Student: Which surface of the target does this binder cover? The target is a STAS/SEC14 domain-containing protein from Archangiaceae, and the design is an 80-residue minibinder.

Target sequence: MITFDDASWPLLTVSFTGKNSSQDFDAYLTRLSEYLQRGDKHAVIIDTQGLSAGPTLEQRQRQVGWVQANLSALRLRSLGTAFVINSPFIRLALNIVYQIQPLPTPYTIVGDLKMARHWALERFQAAGLTLPVMASPRRGSAGAGSE

Starting binder: MSLREAIELLRRAAAGFKDPGASFLVRFLAEAPDPREFLRRLARMARERLEEDERGEGAPLAEDEIAMFRLIVRAYRAVQ

This is the structural model for those sequences.
Amino acid sequence: MITFDDASWPLLTVSFTGKNSSQDFDAYLTRLSEYLQRGDKHAVIIDTQGLSAGPTLEQRQRQVGWVQANLSALRLRSLGTAFVINSPFIRLALNIVYQIQPLPTPYTIVGDLKMARHWALERFQAAGLTLPVMASPRRGSAGAGSE
Amino acid sequence: MSLREAIELLRRAAAGFKDPGASFLVRFLAEAPDPREFLRRLARMARERLEEDERGEGAPLAEDEIAMFRLIVRAYRAVQ
């Protein structure tokens, strides 16, 4: 399952849980394009902590193709991507992948959502932009308490 | 040892982990456009991570994680 949390837009959190079909991945890329097409400068958090199976080769190639197809818009609008990954093996794998084929925008690989959110807010600050208002009232302590 | 044999050795070792990330790493390696280059970089980073762990830097590695990283380094050294 792939879910989108835009409650703190222009900060977007995308959560991957369980196993994801090709249809799930296609819908994810379509939805990601819709956010990009809004035109706002924005940051994305990709949370993989709930994954039970990693992306297939096809899904990884589809993600690469999506980045290439949207390169100009990403360079103009994306402040960066924070990946939340808790496996030392997956972190090592992704570091190599991005050494070989660098992302067009800043990225970080961190161990939890708190660190990802902190990194994302720094991207807005570095750009001189208004910080996103952190989040849902039921989870307001994450945004309000992170000072 | 051949590259294919090295990958299979690592796959068998990764299958013993509760963390599915170990098997994931081996799948990324096996499916890379240039698996030998991927393994070379992987061995370098694994060695660097082991050295950091020995110095107490970064998040501690579990004993089985250390063994896997050492196996990655040895497997690359054995590939010709």

Tutor: It covers a largely hydrophobic helical stretch of the target, from Pro88 to Ile100, along with nearby Ser87, the loop around Gly54 and Pro55, and Arg60. All structures and binding outcomes here are predicted from modeled interfaces, not measured. Each variant is compared with the reference, the best design so far.

Student: Suppose I say that Phe24→Tyr in the binder would impair recognition of the target. True?

Tutor: Not true; predicted recognition stays steady. Phe24, in the binder's second helix, rests against target Gly54, Pro55 and Ile90. Tyrosine keeps the aromatic ring and still meets Gly54 and Ile90, though not Pro55. The starting design remains the reference.

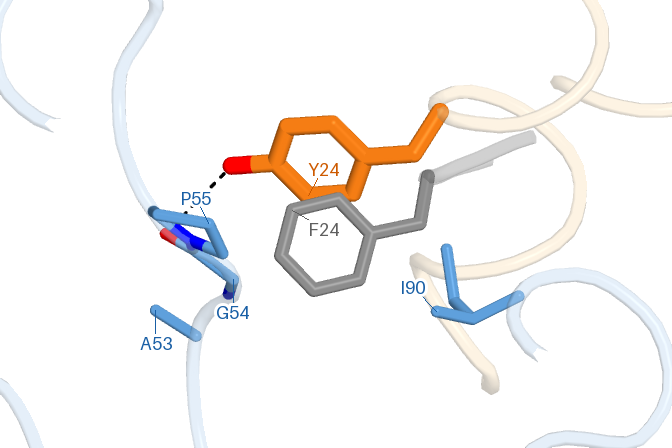
Phe24→Tyr, with the old side chain in gray, the new one in orange, and target Ala53, Gly54, Pro55 and Ile90 in blue. Dashes in these pictures mark polar contacts in a single prediction; the text counts only contacts that most of the models share.

Student: Will Arg27→Pro + Arg44→Met let the binder engage the target more strongly?

Tutor: No, about as strongly, by prediction. Binder Arg27, in helix 2, hydrogen-bonds to the backbone of target Gly54 and Pro55, but lies near the similarly charged target Arg60. Proline removes both the bonds and the repulsion, which may offset each other. In helix 3, Arg44 only grazes target Gln99, and methionine finds no lasting contact.

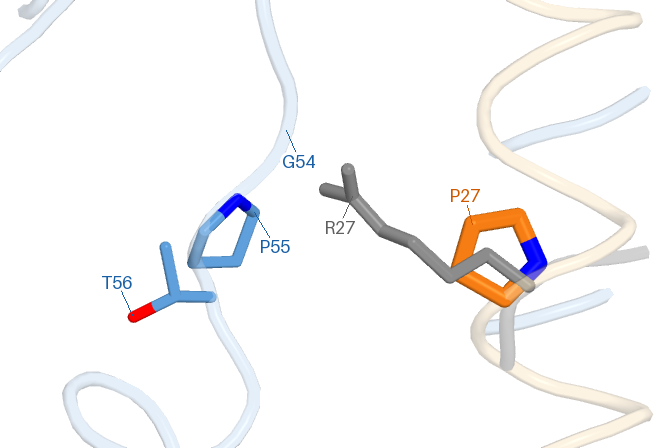
Arg27→Pro beside target Gly54, Pro55 and Thr56.

Student: Explain briefly how Phe24→Leu + Arg44→Glu changes binding.

Tutor: It leaves predicted binding as is. Leucine keeps the contacts with target Gly54 and Ile90 while losing Pro55, so a smaller hydrophobic side chain seems adequate here. Binder Glu44 has no stable partner on the target, which may be why the charge reversal matters little.

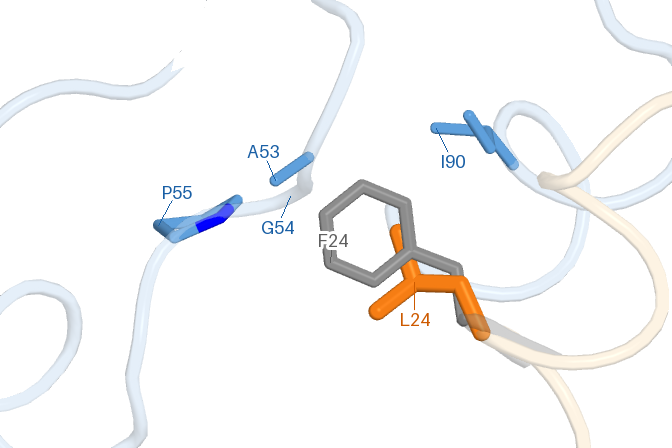
Phe24→Leu with target Ala53, Gly54, Pro55 and Ile90.

Student: Would Arg27→Glu hurt how the binder sticks?

Tutor: No, no real effect is expected. A negative charge near target Arg60 sounds attractive, but the glutamate forms no persistent contact, and the arginine's hydrogen bonds to the target backbone are gone. A nearby opposite charge does not guarantee a salt bridge.

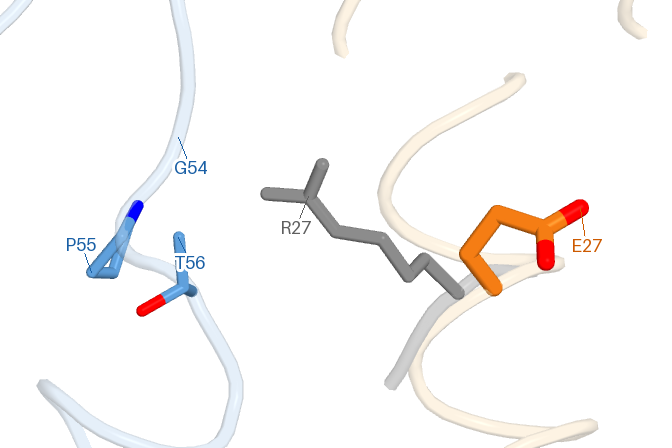
Arg27→Glu near target Gly54, Pro55 and Thr56.

Student: What is the effect of Phe28→Trp on binding?

Tutor: Neutral, as modeled. Phe28, in helix 2, lies against target Arg60, Ala93, Leu94 and Val97. Tryptophan retains all but Val97, while the salt bridge from binder Glu31 to target Arg60 disappears. The larger ring reaches no new partners.

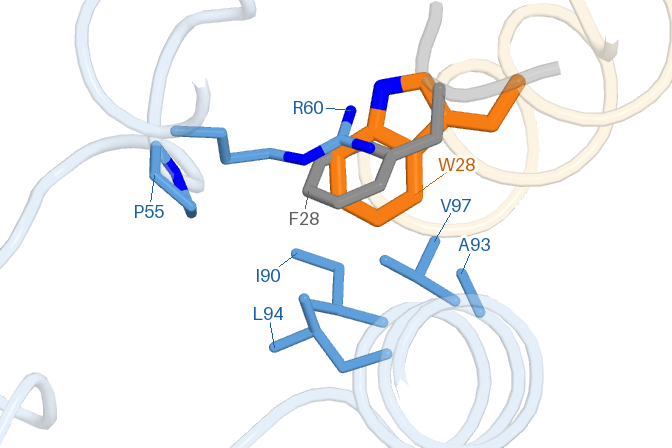
Phe28→Trp among target Arg60, Ala93, Leu94 and Val97.

Student: What would you anticipate from Arg27→Ile?

Tutor: Essentially no change in predicted binding. Isoleucine gives up the hydrogen bonds to target Gly54 and Pro55 and settles against nothing on the target. With proline and glutamate also tolerated, binder position 27 appears to contribute little on balance.

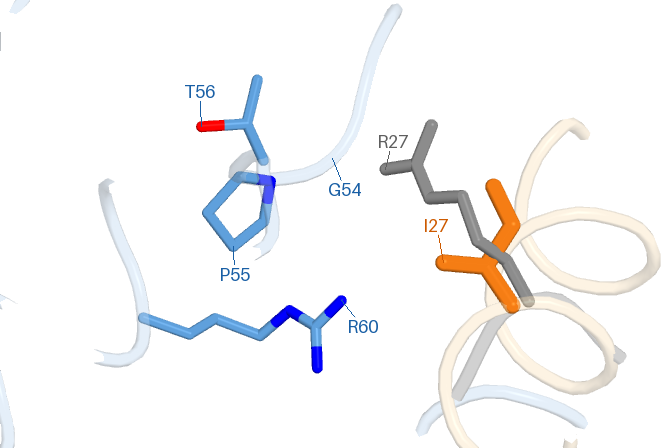
Arg27→Ile with target Gly54, Pro55, Thr56 and Arg60.

Student: Phe17→Pro + Ala22→Asp would impair recognition. Is that true?

Tutor: True, recognition is predicted to be severely impaired. Binder Phe17, in a loop, and Ala22, in helix 2, both touch target Phe89 in the reference. The variant cannot be placed reliably on the target, so its contacts are unknown. Losing an aromatic partner for Phe89 or putting a charge beside it could each be costly, but their effects cannot be separated.

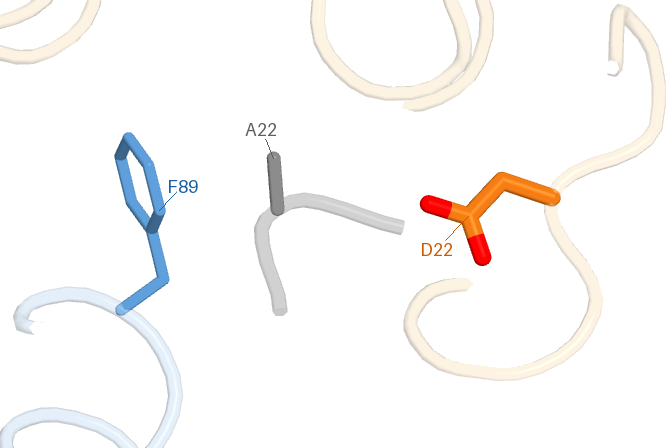
Ala22→Asp beside target Phe89, with the variant laid onto the reference's pose.

Student: Will Pro20→Thr + Phe24→Leu make the binder engage more strongly?

Tutor: No, it is expected to engage about as strongly. At position 20 in helix 2, proline and threonine both just brush target Ser52. Leu24 again keeps target Gly54 and Ile90 and lets go of Pro55.

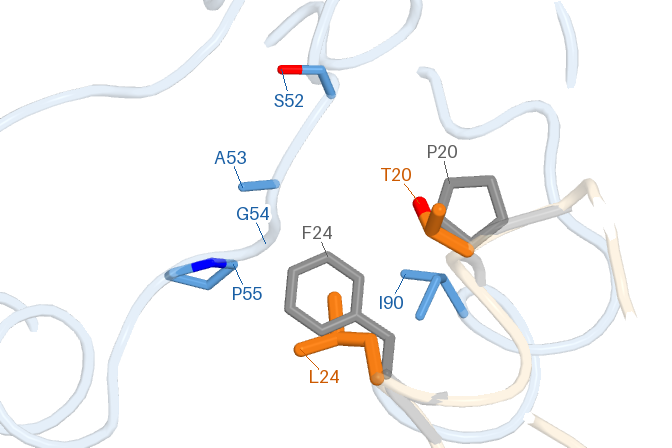
Pro20→Thr + Phe24→Leu with target Ser52, Gly54, Pro55 and Ile90.

Student: How does Asp19→Tyr change binding?

Tutor: It leaves computed binding about where it is. Asp19, in a binder loop, hydrogen-bonds to target Ser87, whereas tyrosine has no consistent contact. That bond seems dispensable, perhaps because water competes well for such polar groups.

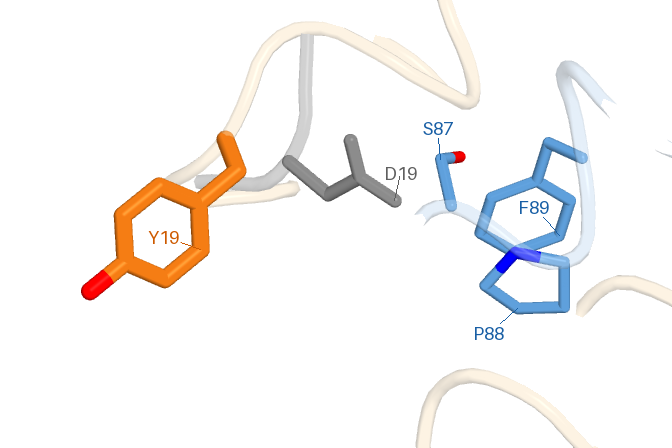
Asp19→Tyr near target Ser87, Pro88 and Phe89.

Student: Would Glu65→Asp hurt the binder's hold?

Tutor: No, the prediction shows no real effect. Glu65, in helix 4, leans on target Pro88 and Phe89. The shorter aspartate keeps the charge and the Phe89 contact, which may be enough, though it no longer reaches Pro88.

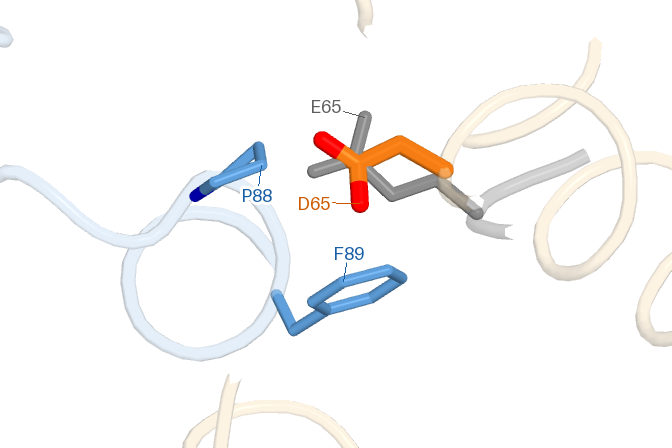
Glu65→Asp beside target Pro88 and Phe89.

Student: What is the effect of Arg44→Lys + Phe69→Met?

Tutor: Neutral, by prediction. Phe69, in helix 4, covers target Pro88, Phe89 and Leu92. Methionine is still hydrophobic but retains only Phe89, and binder Lys44 makes no lasting contact. The contacts do not explain why the reduced coverage costs so little.

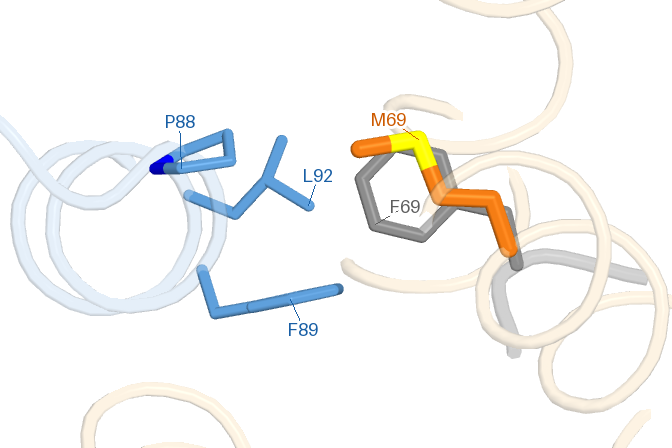
Phe69→Met with target Pro88, Phe89 and Leu92.

Student: What outcome would you anticipate for Phe24→Tyr + Met45→Ala?

Tutor: An improvement in predicted binding, so both substitutions carry forward into a new reference. Tyr24 now touches target Ala53, Gly54 and Ile90 and hydrogen-bonds to the Gly54 backbone, which a phenylalanine side chain cannot do. In helix 3, Met45 meets target Leu92, Asn95 and Ile96, while alanine keeps only Leu92. Meanwhile, binder Leu25 gains target Leu92, and binder Phe38 gains target Val97.

Tyrosine alone is neutral, so Ala45 seems to matter, by itself or together with Tyr24. Trimming the methionine may let neighboring side chains settle closer to the target.

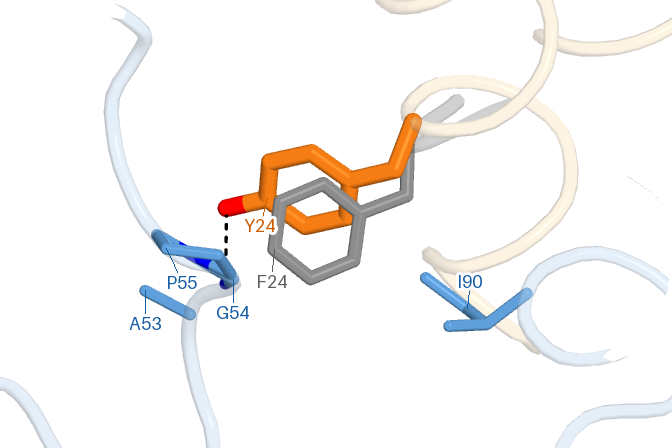
Phe24→Tyr alongside target Ala53, Gly54, Pro55 and Ile90.

Student: True or not: Phe69→Leu would impair recognition?

Tutor: Not true; modeled recognition holds level with the new reference, which stays. Leucine only skims target Leu92, where the ring meets Pro88, Phe89 and Leu92, and nearby contacts fade, including binder Leu61 with target Pro88. As with methionine, the ring at 69 appears replaceable.

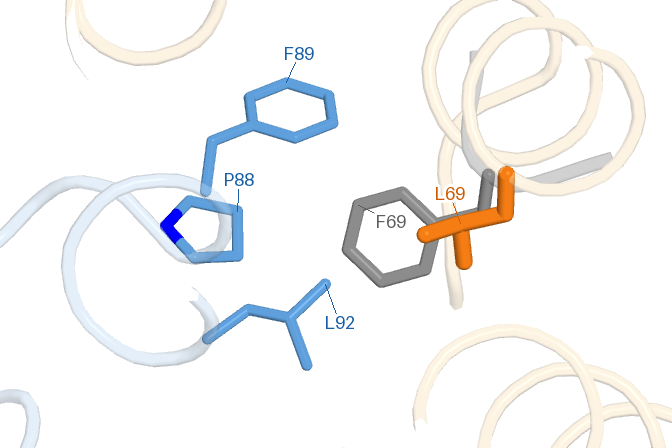
Phe69→Leu near target Pro88, Phe89 and Leu92.

Student: Will Phe17→Trp + Leu25→Asp let the binder engage more strongly?

Tutor: No, far less strongly, according to the prediction. In the reference, Phe17 touches target Phe89, and Leu25, in helix 2, sits against target Phe89, Leu92 and Ala93. Both replacements hardly reach the target, the binder shifts, and Tyr24 loses its hydrogen bond to Gly54. Burying a carboxylate against hydrophobic residues is a plausible cause, though the bulkier tryptophan may share the blame.

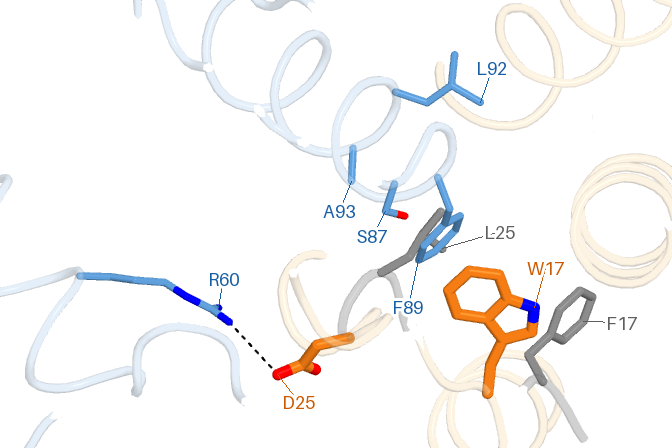
Phe17→Trp + Leu25→Asp with target Ser87, Phe89, Leu92 and Ala93.

Student: Explain how Phe28→Val changes binding.

Tutor: It boosts predicted binding, and this variant becomes the reference. Valine only grazes target Arg60, Ala93 and Val97, giving up the ring's close packing, and binder Glu31 loses its salt bridge to Arg60. However, binder Tyr24 trades its Ala53 contact and Gly54 hydrogen bond for packing against Pro55 and hydrogen bonds to the Pro55 backbone and Arg60. The smaller neighbor, one helical turn away, may give the tyrosine room for a better fit.

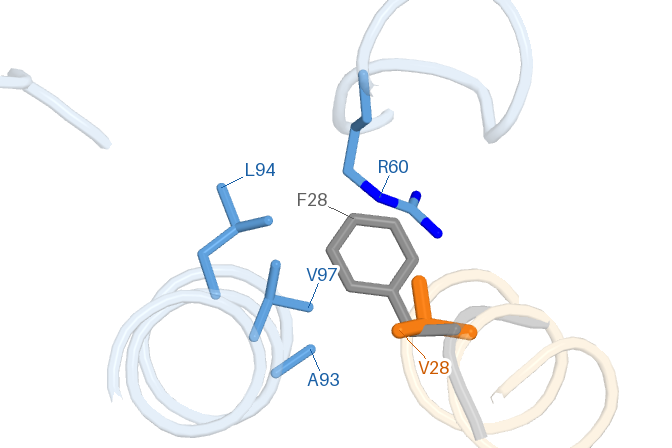
Phe28→Val among target Arg60, Ala93, Leu94 and Val97.

Student: Would Leu25→Phe + Leu42→Trp hurt how the binder sticks?

Tutor: Yes, it is predicted to hurt badly. Binder residue 25 leaves target Phe89 and Leu92 and now meets Ile90, Ala93, Leu94 and Val97. In helix 3, Trp42 adds target Phe89 and Ala93 to the leucine's contacts with Leu92 and Ile96. Binder Tyr24 loses its Gly54 contact and its hydrogen bond to Pro55. The added bulk may distort a close fit despite the new contacts, though neither substitution is tested alone.

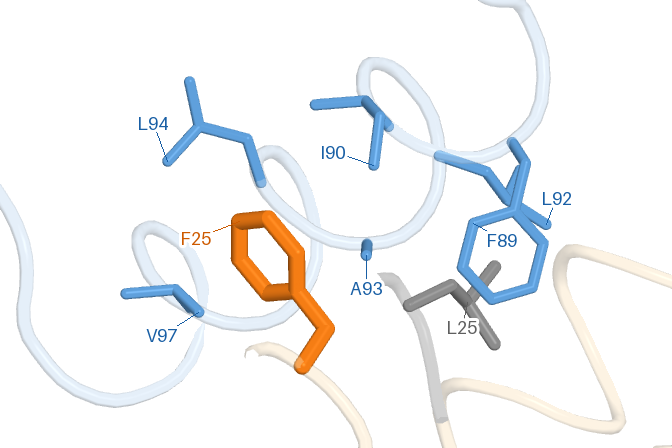
Leu25→Phe with target Phe89, Ile90, Leu92, Ala93, Leu94 and Val97.

Student: Which design comes out best overall?

Tutor: The one carrying Phe24→Tyr + Phe28→Val + Met45→Ala. It is predicted to bind far better than the start, and its interface is modeled with confidence.

Its sequence: MSLREAIELLRRAAAGFKDPGASYLVRVLAEAPDPREFLRRLARAARERLEEDERGEGAPLAEDEIAMFRLIVRAYRAVQ

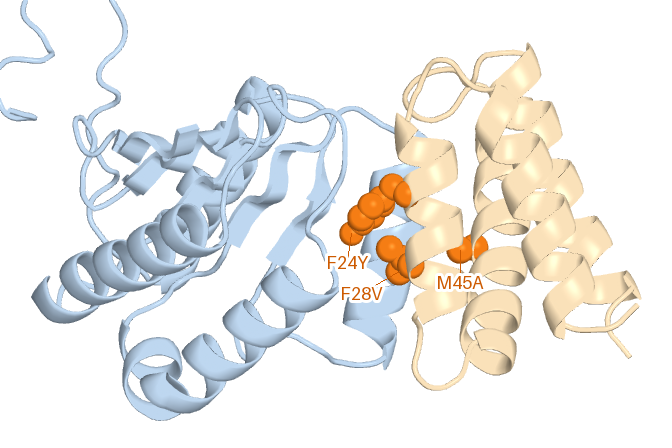
The whole final complex, with the target in pale blue, the binder in pale orange, and side chains that differ from the start as orange spheres.

Student: So what does this target want from a binder?

Tutor: The predictions favor a closely fitted hydrophobic surface over the target helix. Binder Phe17, Ala22 and Leu25 gather around target Phe89, with Met68 and Phe69 alongside. Leu25 and Leu42 cover target Leu92, while Phe38, Arg41 and Leu42 meet target Ile96, and Arg41 also hydrogen-bonds to target Gln99. Toward the target's loop, they favor tyrosine at binder position 24, bonding to the Pro55 backbone and Arg60, in combination with small side chains: valine at 28 and alanine at 45.

Binder positions 19, 20, 27, 44, 65 and 69 tolerate the replacements tried. The predictions argue against replacing Phe17 while putting aspartate at 22 or 25, and against enlarging both Leu25 and Leu42 to aromatics. On this surface, they favor side chains that fit together over those that simply touch more of the target.